# A helical minibinder against an acyl carrier protein

The target was an acyl carrier protein from Nitrososphaerota, and the binder was a 68-residue minibinder with three helices.

Target sequence: MDIENKIKEIFFGVFSNLNDENFSWEEKQEDYLNWDSFAHLELMTGTESKFNIKISPEEALSIRTAQDLVDLVKSRT

Starting binder sequence: RTAEAKMYEKMFKAYLDVMKEAEDGGGDGDDRKELRKEFKEAAKEILKDSDIDEDDRFYKLPKKFLNQ

Predicted starting complex, target first:
């Protein structure tokens, strides 16, 4: 499973309203109804666990879209 | 470290503490709503003690969560 599919799986686990039809790589955190700080931390910890990486606070604060998270993971591999 | 990064670290630590307590208590994730509630209380304290500008992106994240 490639990085994009693993990230999408993480998003689907955090946001139960998401599916392949409504998911967007480019939709910004500020436009999600449910991407709050708890969800953000779920995304960061899930990604750290899935890819066995550490995400610094500065890097975590830079994530605004699903694509941003993909780009971060790719920069680590 | 910026003030935003320090607040994120506090939020992250609070999140890990909440998750660890659930694990130690035998939780299996069925109580995600309760975990969010416990985190929300910790986040309120972090925001109350923070000097971060209300318009800062990360500060709005905790406020958005608290208003849901």
């Amino acid at each position: 499973m490639d990085i994009e599919n693993k990230i999408k799986e993480i998003f689907f686990g955090v946001f139960s309203n998401l599916n392949d039809e409504n998911f967007s790589w480019e939709e910004k955190q500020e436009d999600y109804l449910n991407w709050d700080s708890f969800a953000h931390l779920e995304l960061m910890t899930g990604t750290e666990s899935k890819f066995n990486i550490k995400i610094s606070p500065e890097e975590a604060l830079s994530i605004r879209t699903a694509q941003d998270l993909v780009d971060l993971v790719k920069s680590r591999t | 470290r910026t003030a935003e990064a320090k607040m994120y670290e506090k939020m992250f630590k609070a999140y890990l503490d909440v998750m660890k307590e659930a694990e130690d208590g035998g939780g299996d994730g069925d109580d995600r709503k309760e975990l969010r509630k416990e985190f929300k209380e910790a986040a309120k304290e972090i925001l109350k003690d923070s000097d971060i500008d209300e318009d800062d992106r990360f500060y709005k994240l905790p406020k958005k969560f608290l208003n849901q």

The site was mostly helical. Target F38, L41 and T45 formed a largely nonpolar surface that continued toward P57, A60 and L61, bordered by polar Q29 and S37 and acidic D36, E42, E48 and E58. All structures and effects on binding described here were computed, not measured. Swaps always refer to binder residues, and each candidate was made from the running best, initially the starting design.

## Around target F38 and L41

R36->E + F39->V + Q68->I was predicted to weaken binding greatly, and no reliable complex emerged. On helix 2, binder R36 had formed a salt bridge with target D36 and leaned on F38, while binder F39 had covered target S37, F38 and L41. Glutamate probably set like charges together, and valine offered less nonpolar surface. Binder Q68 had no stable contact to lose.

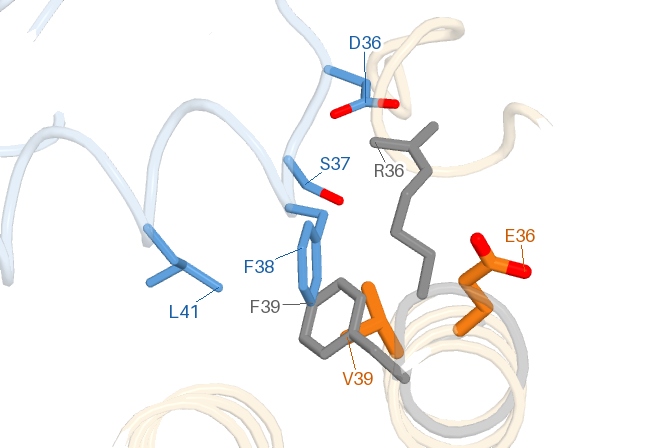
F39->V and R36->E overlaid on the earlier pose, with old side chains gray, new ones orange and target D36, S37, F38 and L41 blue. Dashes in these pictures mark polar contacts in a single prediction; some don't hold up in repeat predictions, and the text doesn't count them.

F12->Y + L61->V + F65->Y left predicted binding about the same and was not kept. On helix 1, Y12 still met target L41 and T45 and added a hydrogen bond to E48. On helix 3, the shorter V61 lost target Q29 and D36, and Y65 shifted from target D36 to L33. Binder K40 gained a salt bridge to target D36, so gains and losses may have cancelled.

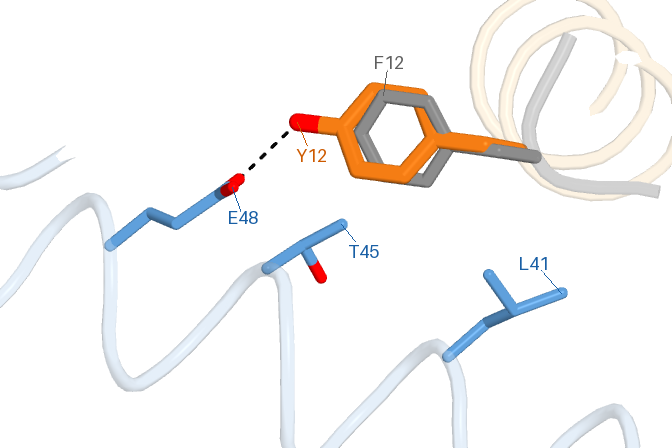
F12->Y beside target L41, T45 and E48.

With E9->L + Y15->W + Q68->I, binding was predicted to weaken sharply, and the binder could not be placed with confidence. Binder E9 had touched target P57, and binder Y15 had lain across target F38, L41, E42 and T45. Tryptophan may have been too bulky for that central position.

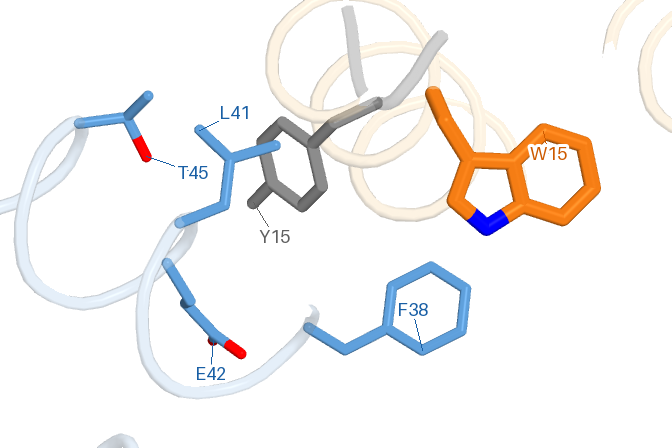
Y15->W beside target F38, L41, E42 and T45.

L35->A + F39->L + K64->Y was also predicted to weaken binding greatly, leaving the pose uncertain. Binder L35 had only grazed target F38, and binder K64 had grazed target E30, Y32 and L33. Shrinking L35 and F39 together plausibly thinned the face that helix 2 presented to target F38.

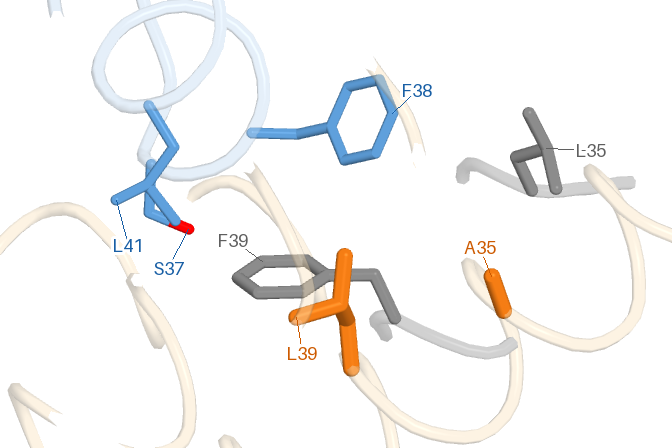
F39->L and L35->A overlaid on the earlier pose, with target S37, F38 and L41.

## From target D36 across to P57 and L61

For R57->P + F58->L + L61->M, the prediction was much weaker binding, without a dependable pose. Binder R57 had hydrogen-bonded to target Q29 and the backbone of target L61. Binder F58 had rested on that same leucine, and binder L61 on target Q29 and D36. Proline, which lacks a backbone hydrogen-bond donor, may have disturbed helix 3.

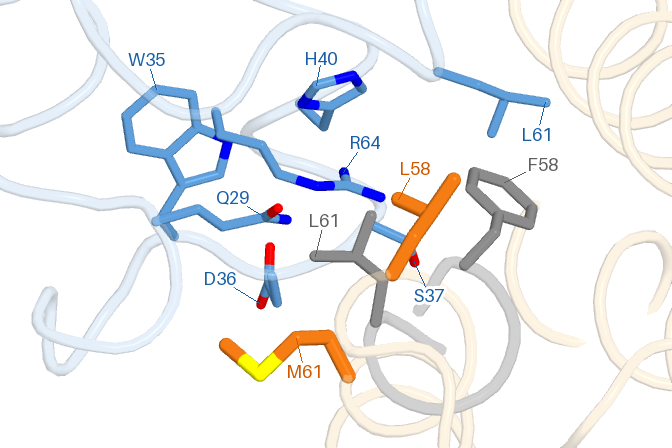
L61->M and F58->L near target Q29, D36, S37, H40 and L61.

R36->K + L61->K + Q68->Y made little difference to predicted binding and was set aside. Binder K36 preserved the salt bridge to target D36 and the contact with F38, suggesting that either positive side chain could serve. Neither K61 nor Y68 of the binder engaged the target steadily.

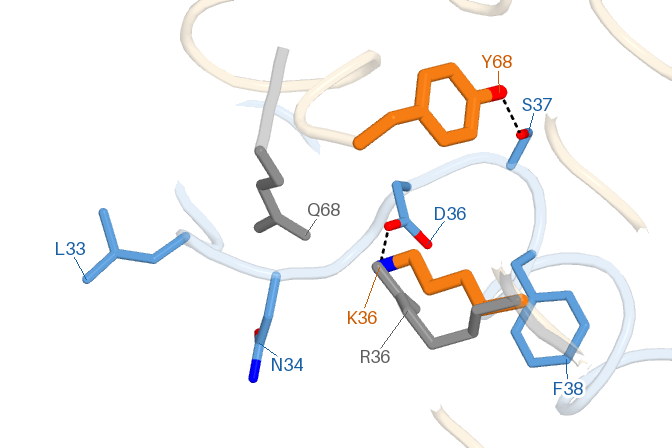
R36->K and Q68->Y with target L33, D36, S37 and F38.

E4->Q + Y8->H + F65->W was predicted to weaken binding severely and gave no trustworthy complex. Binder Y8 had spanned target L41, P57, A60 and L61, a nonpolar patch that probably suited the smaller, more polar histidine poorly. Binder E4 had only brushed target L61, while binder F65 had lain against target D36, where tryptophan would need more room.

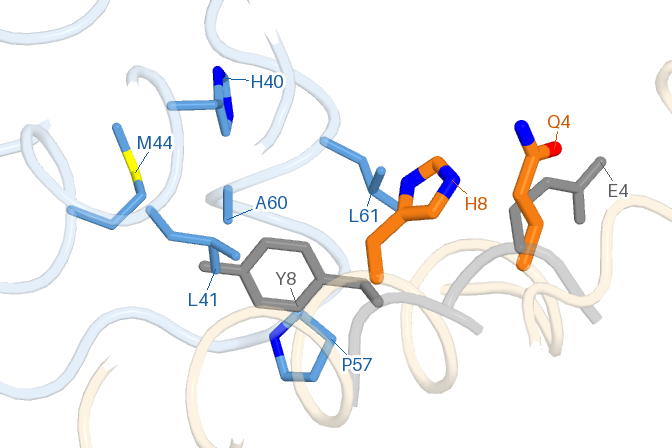
Y8->H and E4->Q overlaid on the earlier pose, with target L41, P57, A60 and L61.

Predicted binding also weakened greatly with Y8->F + F58->N + F65->L, again with an unresolved pose. Binder position 8 lost only its hydroxyl, and position 65 stayed nonpolar. Asparagine at 58 removed a ring from target L61, a plausible cause that this combination could not isolate.

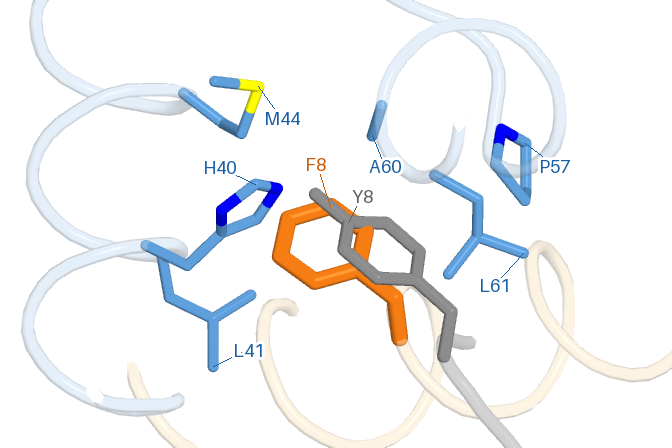
Y8->F overlaid on the earlier pose, with target H40, L41, M44, P57, A60 and L61.

The candidate E9->Q + Y15->K + L61->A was predicted to weaken binding by a wide margin, and its placement was unreliable. Lysine would have brought a charge against target F38 and L41, perhaps costing more than nearby target E42 could repay. Alanine offered little reach toward target Q29 and D36.

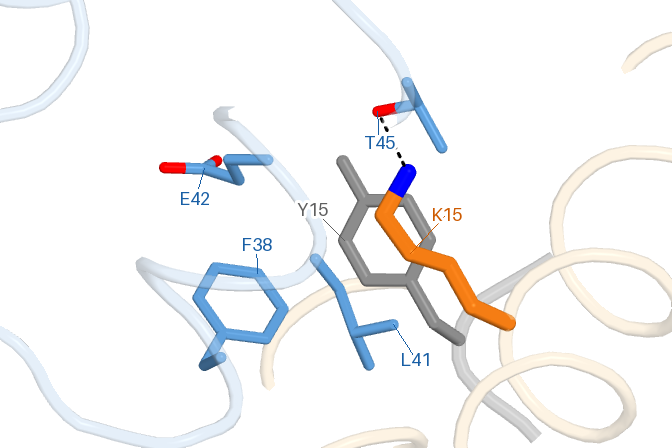
Y15->K beside target F38, L41, E42 and T45.

## Helix 3 at target S37

L16->M + P62->E + F65->M was predicted to strengthen binding and became the running best. Binder P62 had simply rested against target S37, whereas glutamate kept that contact and added a hydrogen bond, a likely contributor. Binder M65 stayed against target D36, and binder M16, like the leucine before it, only grazed target T45. Elsewhere, binder L61 gained target H40 and binder F39 lost target S37.

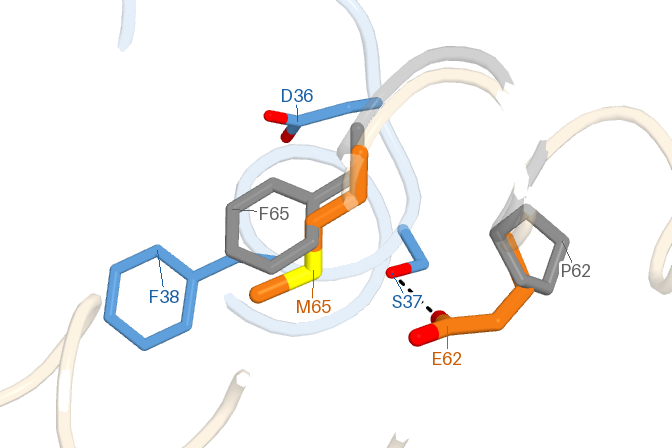
F65->M and P62->E beside target D36, S37 and F38.

Y15->L + R57->S + L61->M was predicted to strengthen binding further, and all three swaps were carried forward. Binder M61 retained target Q29, D36, S37 and H40 and gained a hydrogen bond between its backbone and that of S37. Binder S57 gave up arginine's hydrogen bonds but formed one to target R64, probably relieving repulsion between the two positive charges.

The smaller binder L15 kept target F38 and L41 but lost E42 and T45. Around it, binder M16 and L35 settled onto target T45 and F38 respectively, while binder M19 left target F38.

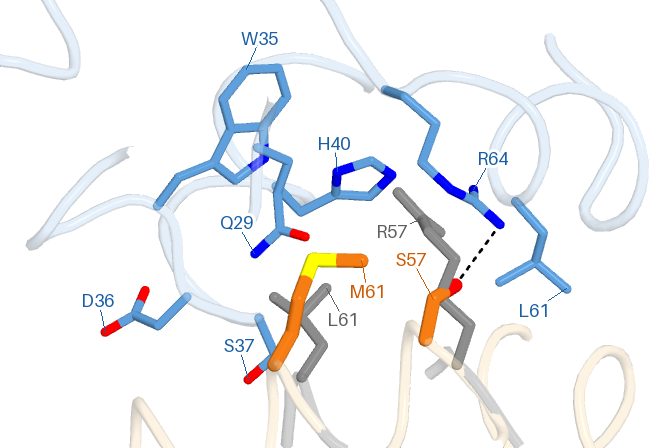
L61->M and R57->S near target Q29, D36, S37, H40 and R64.

## The flanks of the nonpolar surface

L35->Y + F58->Y + M65->R was predicted to weaken binding greatly, with no credible pose. The replaced side chains had all made nonpolar contacts: binder L35 with target F38, binder F58 with target S37 and L61, and binder M65 with target D36. Added bulk and polarity may have fitted poorly, even though arginine could in principle pair with the aspartate.

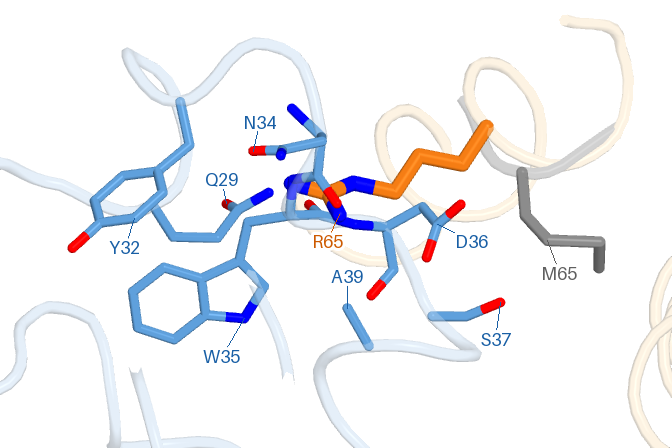
M65->R overlaid on the earlier pose, with target Q29, Y32, W35, D36 and S37.

A5->D + E9->I + L35->S likewise gave far weaker predicted binding and an uncertain complex. Binder A5 had sat near target P57, E58 and L61, so aspartate may have been repelled by E58. Serine removed the leucine that had met target F38, and isoleucine introduced a branched side chain beside target P57.

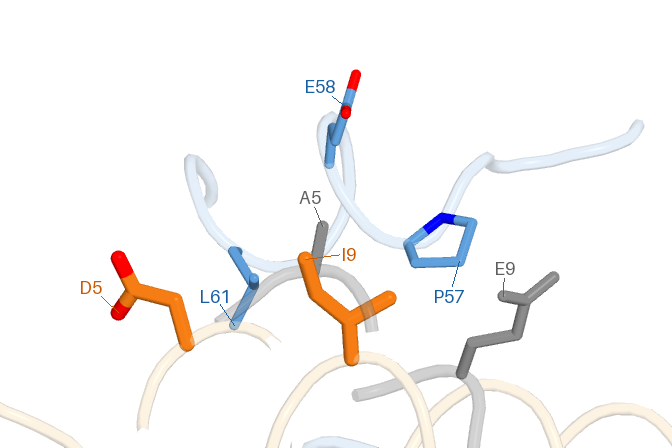
E9->I and A5->D beside target P57, E58 and L61.

Binding was predicted to weaken sharply after R32->A + F58->Y + E62->D, and no firm pose was found. Alanine could supply neither binder R32's salt bridge to target E42 nor its hydrogen bond to the backbone of target V14. The shorter aspartate may also have struggled to reach target S37.

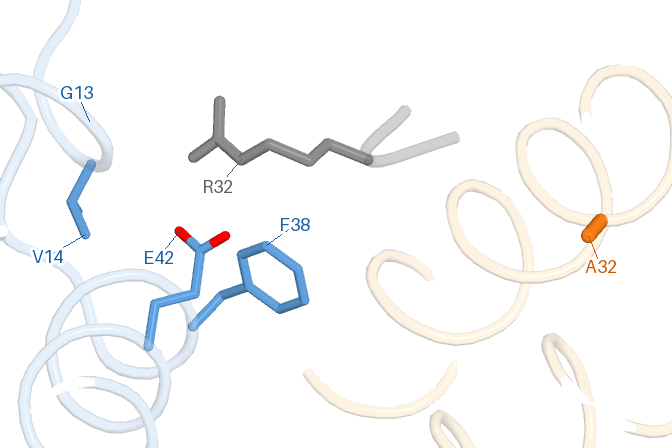
R32->A overlaid on the earlier pose, with target G13, V14, F38 and E42.

## Helix 1 and its neighbours, from target F38 to E58

F12->R + L15->F + A42->R was predicted to strengthen binding and became the running best. Binder R12 kept target L41 and traded T45 for a salt bridge with E48, suiting a position between nonpolar and acidic surfaces. Binder F15 held target F38 and L41 and recovered E42 and T45, while binder M19 returned to target F38. Binder R42 made no lasting contact, so the helix 1 swaps were the likelier contributors.

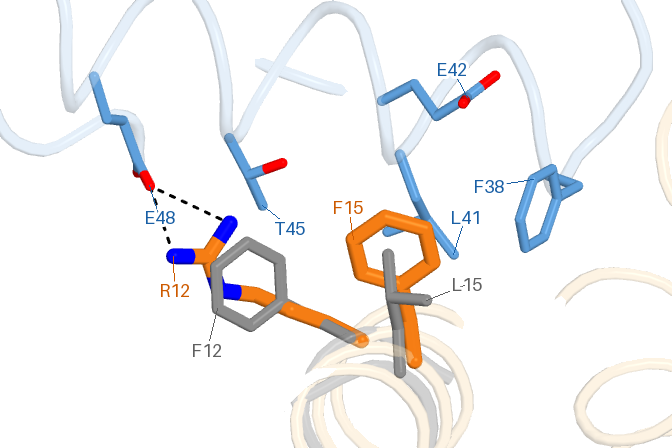
L15->F and F12->R beside target F38, L41, E42, T45 and E48.

R1->Y + L35->M + F39->Y was predicted to weaken binding. Binder Y1 still touched target P57 but lost the salt bridge to E58, and binder M19 slipped off target F38. Binder M35 and Y39 kept their predecessors' contacts. The lost interactions may have mattered, as may the new hydroxyl near target F38 and L41.

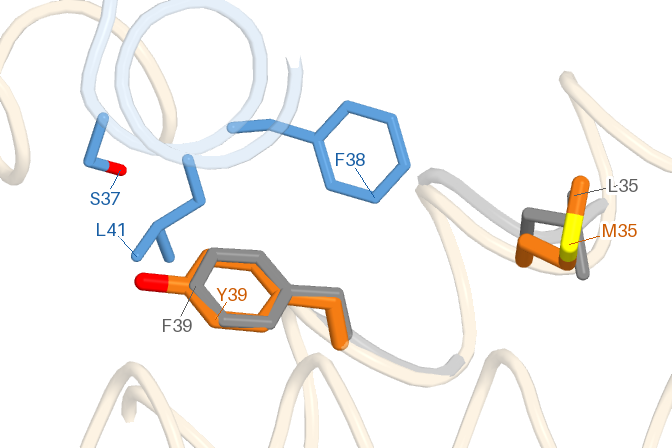
F39->Y and L35->M beside target S37, F38 and L41.

Predicted binding hardly moved with A5->V + M16->L + E62->V, which was not adopted. Binder V5 made fuller contact with target P57, E58 and L61, but binder R1 lost its hold on the first two. Binder L16 drew back from target T45, and binder V62 touched target S37 without a hydrogen bond. The new packing may have offset these losses.

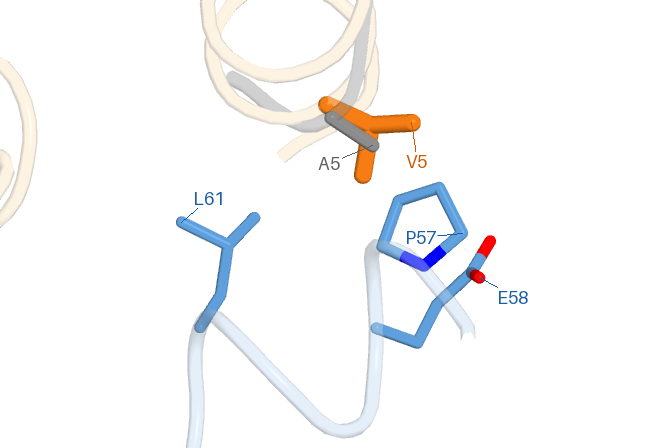
A5->V beside target P57, E58 and L61.

## Around target D36, S37 and F38

G27->I + F39->L + M65->L had essentially no predicted effect on binding, so the running best stood. Binder loop position 27 remained without steady contact, binder L39 kept target F38 but lost L41, and binder L65 still met target D36. Both leucines had appeared earlier in much poorer candidates, suggesting that their companion swaps or surroundings had been responsible.

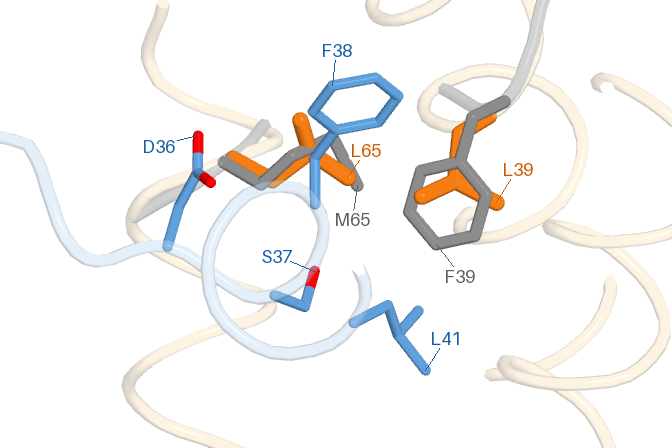
F39->L and M65->L beside target D36, S37, F38 and L41.

M19->L + F58->I + M61->E was predicted to weaken binding. None of the new side chains held a steady contact: position 19 lost target F38, position 58 lost target S37 and L61, and position 61 lost target Q29, D36, S37 and H40. Binder K64 also let go of target Y32 and D36. Binder F39 gained target S37, but reduced packing and a negative charge near target D36 probably loosened helix 3.

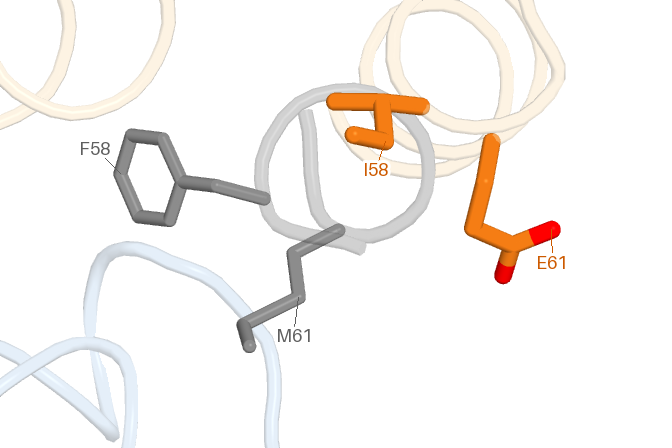
M61->E and F58->I, with the old binder overlaid on the new pose.

## The assembled interface

The overall best carried F12->R + Y15->F + L16->M + A42->R + R57->S + L61->M + P62->E + F65->M. It was predicted to bind far more strongly than the starting design, with a confidently modelled interface.

Final binder sequence: RTAEAKMYEKMRKAFMDVMKEAEDGGGDGDDRKELRKEFKERAKEILKDSDIDEDDSFYKMEKKMLNQ

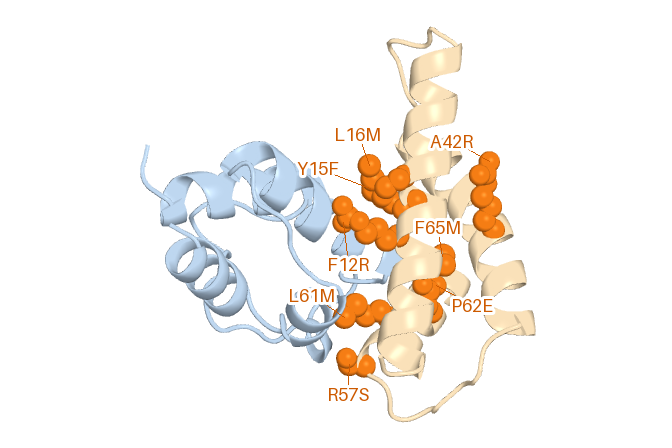
The whole final complex, with the target pale blue, the binder pale orange and side chains that differ from the start as orange spheres.

The predictions favored a nonpolar centre, with binder Y8, F15, F39 and F58 covering target F38, L41, P57 and L61, supported by binder M16 and M19. Leucine was tolerated at 15 and 39, whereas every candidate that altered Y8 or F58 fared worse. Near target D36 and S37, they favored methionine at binder 61, glutamate at 62, and methionine or leucine at 65.

At the rim, they favored positive binder residues at 1, 12, 32 and 36, facing target E58, E48, E42 and D36 respectively, and a small neutral residue at 57 beside target R64. They argued against acids at binder 5, 36 or 61, lysine or tryptophan at 15, and proline at 57. Because swaps always came in groups, each of these preferences remained an inference.